# Recognition of a DUF695 domain by a helical minibinder

A phenylalanine on a short helical turn marked the binding site of the target, a DUF695 domain-containing protein from Bacteroidota. Around it lay two prolines and a rim of polar and charged side chains. A 69-residue minibinder was modelled with its second helix across this surface.

Target sequence: MEKSIKIIRNPYEEPYHINLIFKAYNGESSGQLEIYDNAEQLKKLADILEDFPFNSKRTFLWELGSENPKDNFAFYFKCEFSLIKHSSECVIGIRLNNNREGIEKSISEFNIKCYPAEFNKLGQLFREFSKLEKETLTWNGLEGKVE

Starting binder: MVEELEEEARRFFREAKGKLTLRQYINQLRVMAFVFAEDNGVEEEEEEILDRLKEALEEELPGIPRNLR

Structure prediction before any mutation:
């Protein structure tokens, strides 16, 4: 398995807010970050990805927190979905920053290359995950499950 | 050039066999046709190119509904 995303949902003020442990691997680099978001974000991700890029723009940004110390966020999370010009490739651009300093500092930044159909698969998984009934989403491109 | 795109589509179908829904297979082809037409300045041919890719899909994935055309 050369690439993967795994997301573990821990209930947090549901049905309105969620806590997610987001894990990603591109075949070379991996990263993990605990994030907090509105539960409706899962449905928005499904809406965008299920028919990406034809129901939406050629890019979509899932971004949380801030790296600016003045904003006092516990983390920064970026997950950007885009269609690459001049090829039928899609890319997930990922930056995971725990906003810690010194020896506890952890920043992961890398891309995951995908077929467009793999985005559509991921959108299907986010649709099921958005029901807030299962704890884990796993995806390795062409395959995945929510359980 | 379209022949090369068709072969790329066939390789994708073989790799993805049994893993995707029909809608997901078709969306892949739509992107391939769209990008190819844009890159080669033949956007008016996009639907014809897509139809050719759908024919390749039917050949690689028997049992797909014939109404793809």

All structures and changes in binding described here were computed, and none was measured. Each round made one or more swaps in the template, the best binder up to that point, and was judged against it.

## Round 1

The predicted affinity of p.Phe34Met was an improvement over the template. In the binder's second helix, Phe34 had rested against target Arg58, whereas methionine reached both Arg58 and Phe54. Its flexible chain probably fitted between them more easily than a rigid ring. Met34 was carried forward.

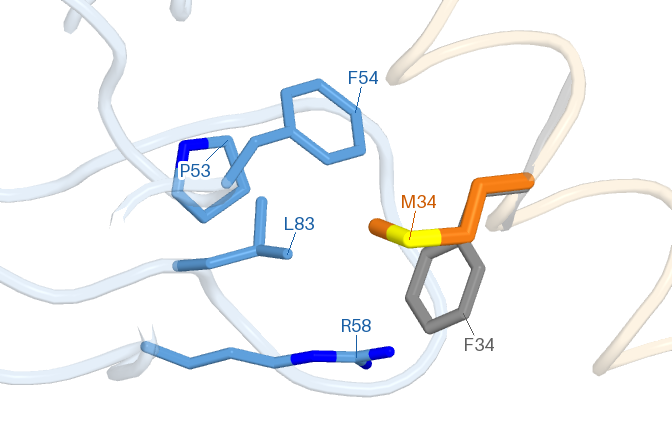
The p.Phe34Met swap, old side chain in gray and new in orange, with target Pro53, Phe54, Arg58 and Leu83 in blue. In every panel, a dashed line is a polar contact in that particular model; the text follows the consensus of the predictions, so the two can differ.

## Round 2

For p.Glu15Met, the model returned essentially unaltered binding. This first-helix position gave up its hydrogen bond to target Tyr115 but still lay against Tyr115 and Leu142. The bond appeared dispensable, and the template stayed unchanged.

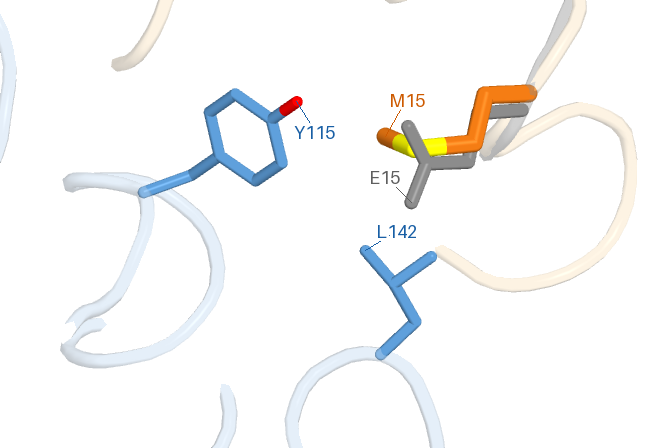
The p.Glu15Met swap beside target Tyr115 and Leu142.

## Round 3

With p.Thr21Ile, the computed verdict on binding was steady. Thr21, in the loop between the first two helices, had only grazed target Gln124, and isoleucine made no lasting contact. The position seemed peripheral, and threonine was retained.

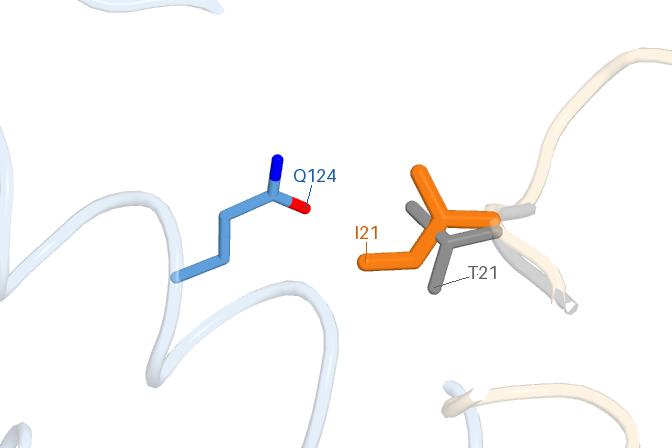
The p.Thr21Ile swap near target Gln124.

## Round 4

Under p.Asn27Ala, predicted binding was severely impaired. From the second helix, Asn27 had hydrogen-bonded to the target's Phe52 backbone and to Asn120, while nestling against Phe54 and Asn120. Alanine lost both bonds and merely brushed those side chains, and binder Gln24 also lost contact with Asn120. The amide evidently tied two segments of the target to the binder, a task beyond a methyl group.

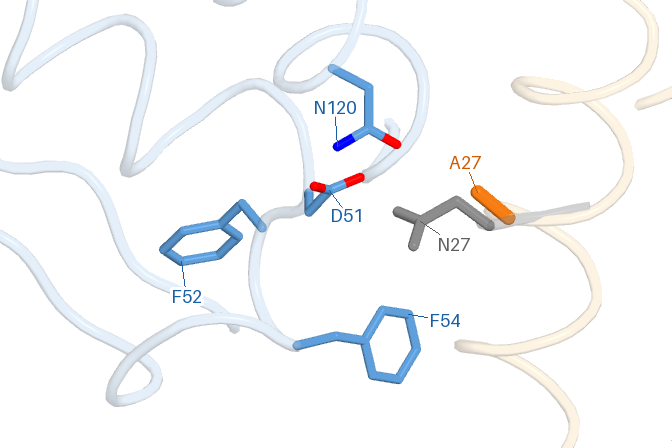
The p.Asn27Ala swap among target Asp51, Phe52, Phe54 and Asn120.

## Round 5

The expected affinity of p.Arg23His showed no real departure from the template. Early in the second helix, a salt bridge to target Asp51 gave way to hydrogen bonds with Asp51 and the Glu50 backbone. One polar arrangement seemed as good as the other, and arginine stayed.

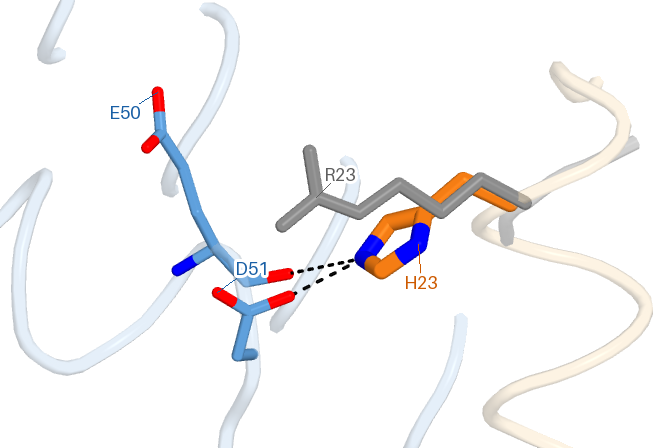
The p.Arg23His swap beside target Glu50 and Asp51.

## Round 6

For p.Lys19Gln/p.Gln24Arg/p.Arg30Tyr/p.Met32Leu, modelled binding was greatly impaired, and the binder could not be placed reliably. In the template, loop residue Lys19 had formed a salt bridge with target Glu143, while second-helix Gln24, Arg30 and Met32 had met target Gln124, Phe54 and, faintly, Ser88, respectively. Arg24 might have been repelled by target Lys121, but no swap could be singled out.

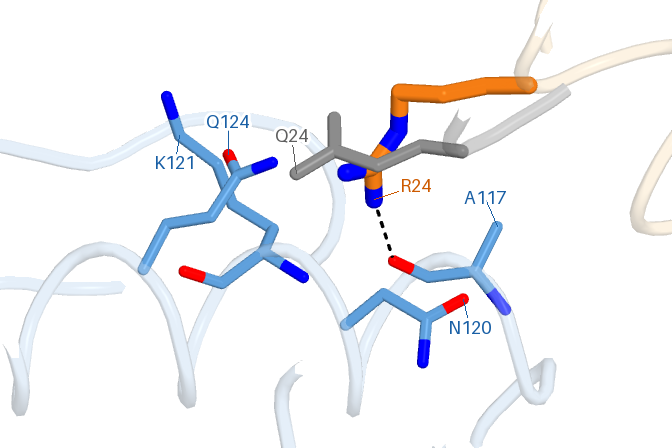
The p.Gln24Arg swap with target Ala117, Asn120, Lys121 and Gln124.

## Round 7

With p.Ala16Gln, predicted binding worsened sharply. This first-helix position still touched target Leu142, but binder Glu15 no longer lay against Tyr115. Binder Lys19 also lost its backbone hydrogen bond with Lys121 and its salt bridge to Glu143. The longer side chain probably pushed this end of the binder away from the target.

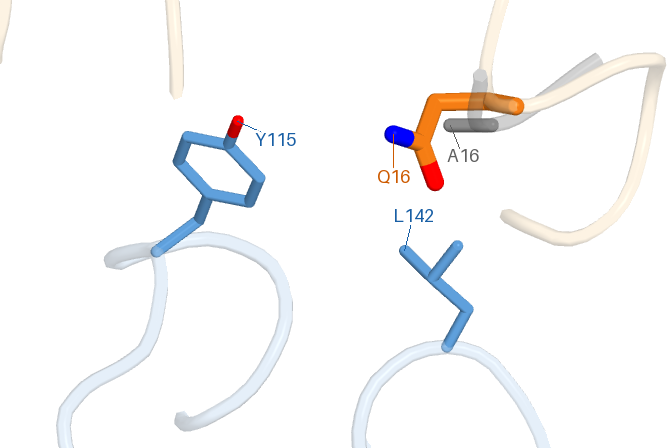
The p.Ala16Gln swap beside target Tyr115 and Leu142.

## Round 8

Under p.Ala9Val/p.Phe12Leu/p.Gln24Glu/p.Met34Ala, computed binding was greatly impaired. In the first helix, position 9 remained off the interface, and Leu12 kept target Tyr115 but lost Ala117. In the second, Ala34 lost target Arg58, while Glu24 traded contact with Asn120 for a salt bridge to Lys121. Binder Glu15 and Lys19 also shed contacts. The new ion pair apparently could not offset these losses, whose separate costs were unknown.

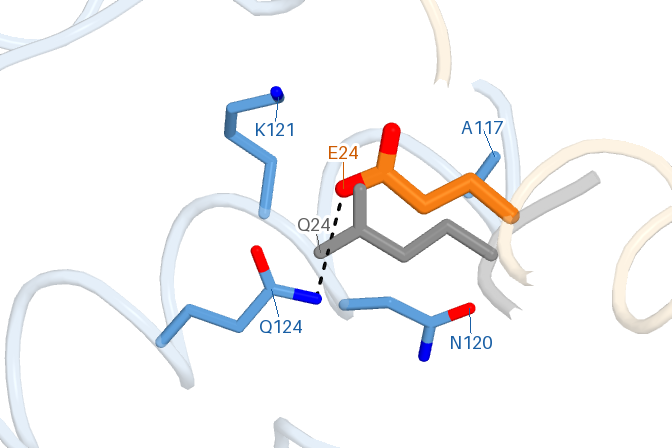
The p.Gln24Glu swap with target Ala117, Asn120, Lys121 and Gln124.

## Round 9

The predicted affinity of p.Met34Trp was a decline from the template. Tryptophan kept methionine's contacts with target Phe54 and Arg58 and added Leu83 and Lys85, so lost contact did not explain the result. Since methionine had also outperformed phenylalanine, this spot may have suited a flexible chain better than a ring.

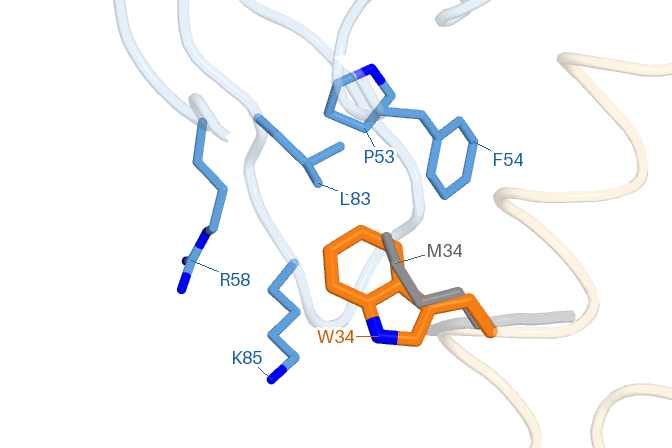
The p.Met34Trp swap among target Phe54, Arg58, Leu83 and Lys85.

## Round 10

For p.Arg30Leu, the model indicated impaired binding. Both side chains leaned from the second helix onto target Phe54, and the contacts offered no explanation. Leucine's branched shape may have sat less comfortably against the ring.

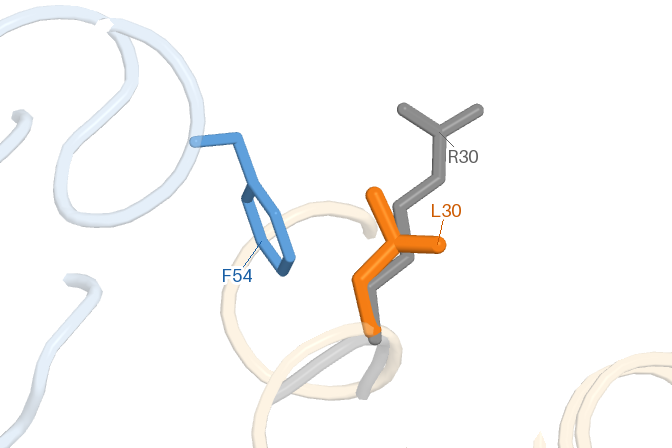
The p.Arg30Leu swap beside target Phe54.

## Round 11

With p.Glu15Arg/p.Lys19Arg/p.Leu20Phe/p.Met32Tyr, the computed verdict was steady. In the loop, Arg19 reproduced lysine's contacts, and Phe20 added target Ala117 and Glu118 to leucine's partners, Lys121 and Leu142. Tyr32 settled against target Ser88. However, Arg15 lost the hydrogen bond to Tyr115, and both it and binder Ala16 lost contact with Leu142. Gains and losses may have cancelled, and none of the swaps was kept.

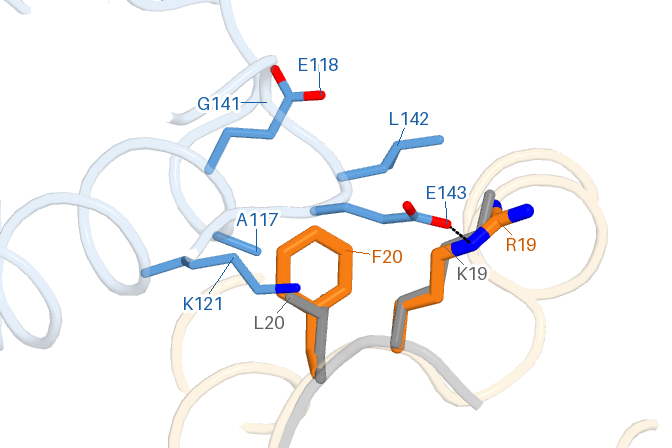
The p.Lys19Arg/p.Leu20Phe swaps with target Ala117, Glu118, Lys121, Leu142 and Glu143.

## Round 12

Under p.Gln24Tyr, predicted binding was impaired. The ring touched target Asn120, Lys121 and Gln124 but lacked glutamine's hydrogen bond to Gln124. Binder Glu15 lost contact with Leu142, and Lys19 and Leu20 both lost their hold on Lys121. Tyrosine's bulk probably displaced the neighbouring binder loop.

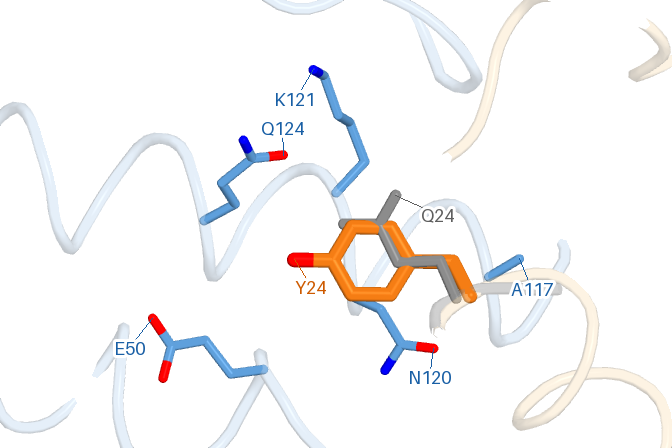
The p.Gln24Tyr swap with target Asn120, Lys121 and Gln124.

## Round 13

The expected affinity of p.Lys19Tyr was level with the template. The salt bridge to target Glu143 disappeared, as did binder Glu15's contact with Leu142. Tyrosine nevertheless lay along Leu142 and Glu143 and kept the backbone hydrogen bond with Lys121, suggesting that the loop's placement mattered more than its charge. Lysine remained.

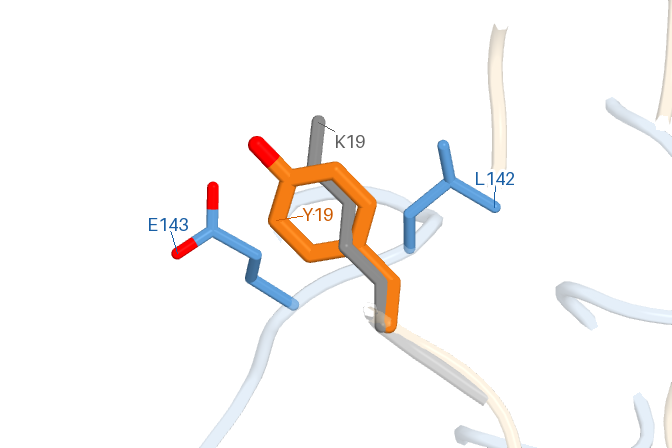
The p.Lys19Tyr swap beside target Leu142 and Glu143.

## Round 14

For p.Gln28Phe/p.Val31Ile/p.Val35Ser/p.Asp39Tyr, modelled binding was severely impaired, with no dependable binding geometry. All four positions lined the second helix. Gln28 and Asp39 had hydrogen-bonded to the target's Ala117 backbone and His86, respectively. Val31 had sat among target Pro53, Phe54, Ser88 and Pro116, and Val35 along His86 to Ser88. Removing two polar anchors while reshaping the surface between them was plausibly too much, though the blame could not be divided.

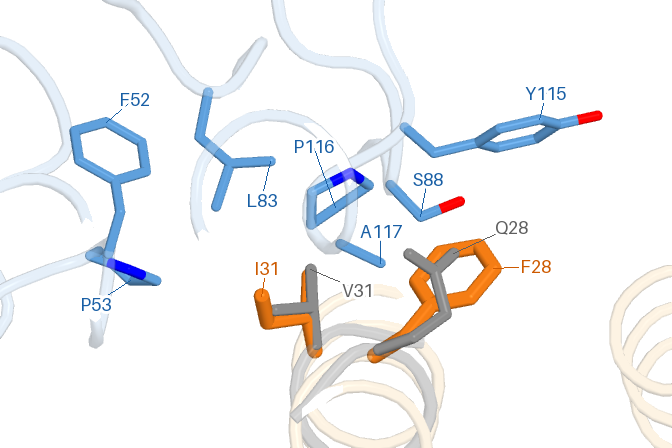
The p.Gln28Phe/p.Val31Ile swaps among target Pro53, Ser88, Tyr115, Pro116 and Ala117.

## Round 15

With p.Leu20Phe/p.Gln28Asn/p.Asp39Asn/p.Val42Ile, predicted binding improved. Phe20 again spread onto target Ala117 and Glu118. The shorter Asn28 gave up target Tyr115 but kept Pro116 and the hydrogen bond to the Ala117 backbone. Asn39, whose amide can donate as well as accept, added a bond to the target's His86 backbone, and loop position 42 stayed off the interface.

Elsewhere, binder Gln24 gained contact with Lys121 and Met32 with Ser88, while Glu15 and Ala16 drew away from Leu142. No swap could be credited alone, especially as Phe20 had already appeared in a neutral combination. All four entered the template.

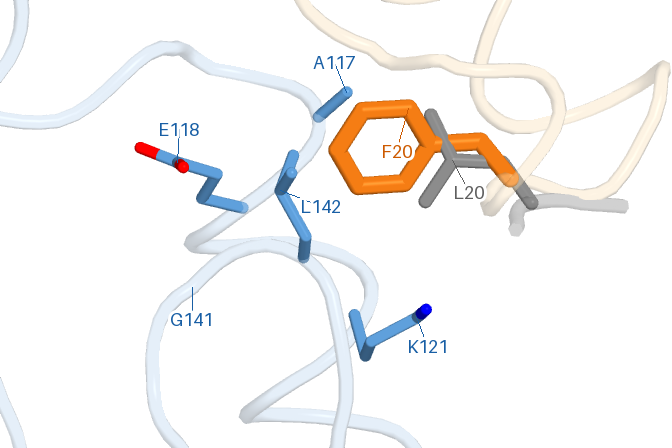
The p.Leu20Phe swap among target Ala117, Glu118, Lys121 and Leu142.

## Round 16

Under p.Val31Ile, computed binding was impaired. Isoleucine met the same target residues as valine: Pro53, Phe54, Leu83, Ser88 and Pro116. The contacts did not reveal the cause, but one extra carbon may have overfilled a snug pocket.

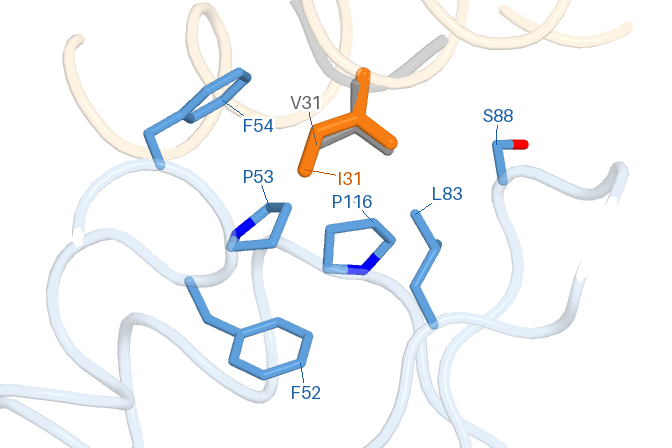
The p.Val31Ile swap among target Pro53, Phe54, Leu83, Ser88 and Pro116.

## Round 17

The predicted affinity of p.Glu15Val/p.Lys19Tyr/p.Asn27Thr/p.Arg30Tyr fell far below the template, and no trustworthy complex emerged. The swaps replaced the binder's partners for target Tyr115, Glu143, Asn120 and Phe54. Given round 4, losing the Asn27 amide was the leading suspect. Tyr30, also present in round 6, could not be cleared.

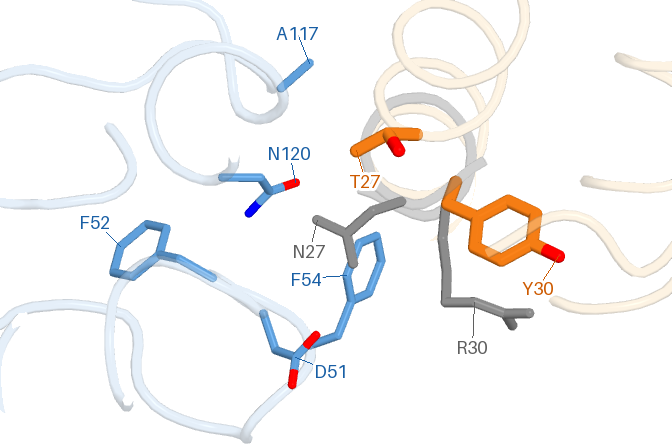
The p.Asn27Thr/p.Arg30Tyr swaps with target Phe52, Phe54 and Asn120.

## Round 18

For p.Asn28Lys, the model indicated greatly impaired binding and left the binder's position uncertain. Asn28 had fitted against target Pro116 and Ala117 and hydrogen-bonded to the Ala117 backbone. A long, charged side chain was probably hard to accommodate where either neutral amide had served.

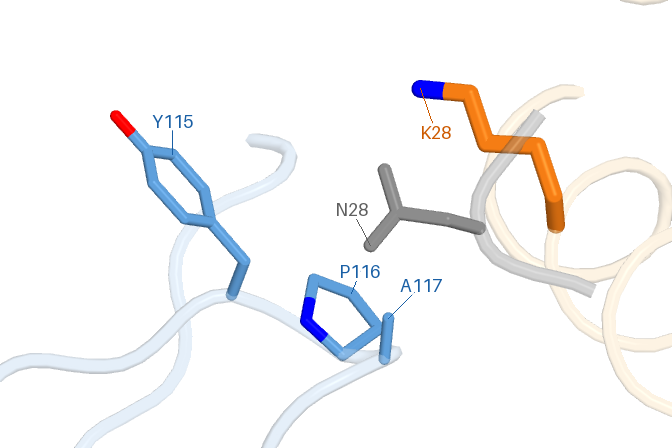
The p.Asn28Lys swap beside target Tyr115, Pro116 and Ala117.

## Round 19

With p.Ala16Ser/p.Arg23Gln/p.Gln24Met/p.Arg30Ala, the computed verdict was steady. Ser16, like alanine, only skimmed target Leu142, and Gln23 abandoned the salt bridge to Asp51. Met24 touched target Asn120, Lys121 and Gln124 without a hydrogen bond, while Ala30 still reached Phe54. Binder Asn27 lay less closely against Asn120. Neither arginine nor the bond to Gln124 seemed essential in this combination, and the template stood.

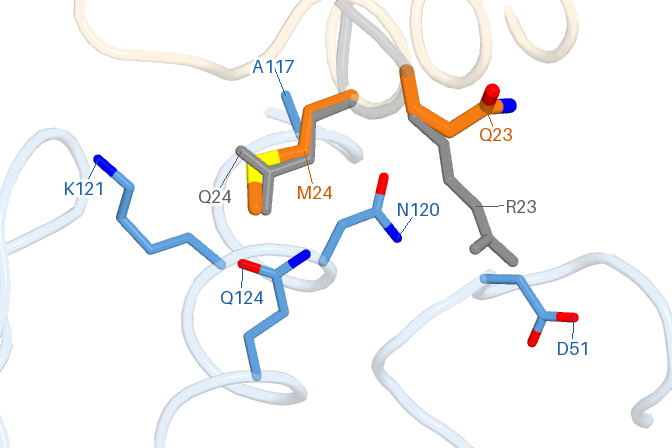
The p.Arg23Gln/p.Gln24Met swaps with target Asp51, Asn120, Lys121 and Gln124.

## What the predictions favored

The best design was the round 15 template, p.Leu20Phe/p.Gln28Asn/p.Phe34Met/p.Asp39Asn/p.Val42Ile relative to the start. It was predicted to bind better than the starting binder, with a confidently modelled interface.

Final binder: MVEELEEEARRFFREAKGKFTLRQYINNLRVMAMVFAENNGIEEEEEEILDRLKEALEEELPGIPRNLR

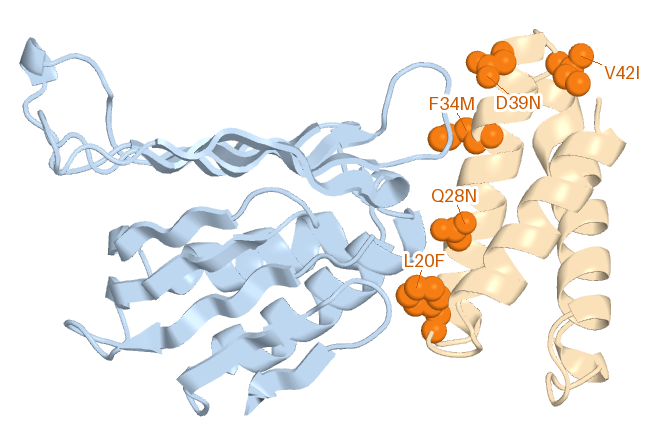
The whole final complex, target in pale blue and binder in pale orange, with side chains that differ from the start as orange spheres.

The predictions favored a closely fitted second helix. Binder position 27 called for asparagine, linking the target's Phe52 backbone and Asn120, and position 28 for a neutral amide facing the Ala117 backbone. Valine suited the pocket between target Pro53 and Pro116 at position 31, and flexible methionine suited Phe54 and Arg58 at position 34. Phe20 near target Lys121 and Leu142, and Asn39 at His86, were supported only as part of a group.

The rim was more forgiving, and binder positions 15, 19, 21 and 23 each accepted different chemistry with little predicted effect. Position 16 appeared to need a small residue, and position 24 an unbranched, neutral chain. The single swaps to avoid were glutamine at 16, tyrosine at 24, alanine at 27, lysine at 28, leucine at 30, isoleucine at 31 and tryptophan at 34. Overall, the modelled target rewarded well-placed amides and a close fit more than added bulk.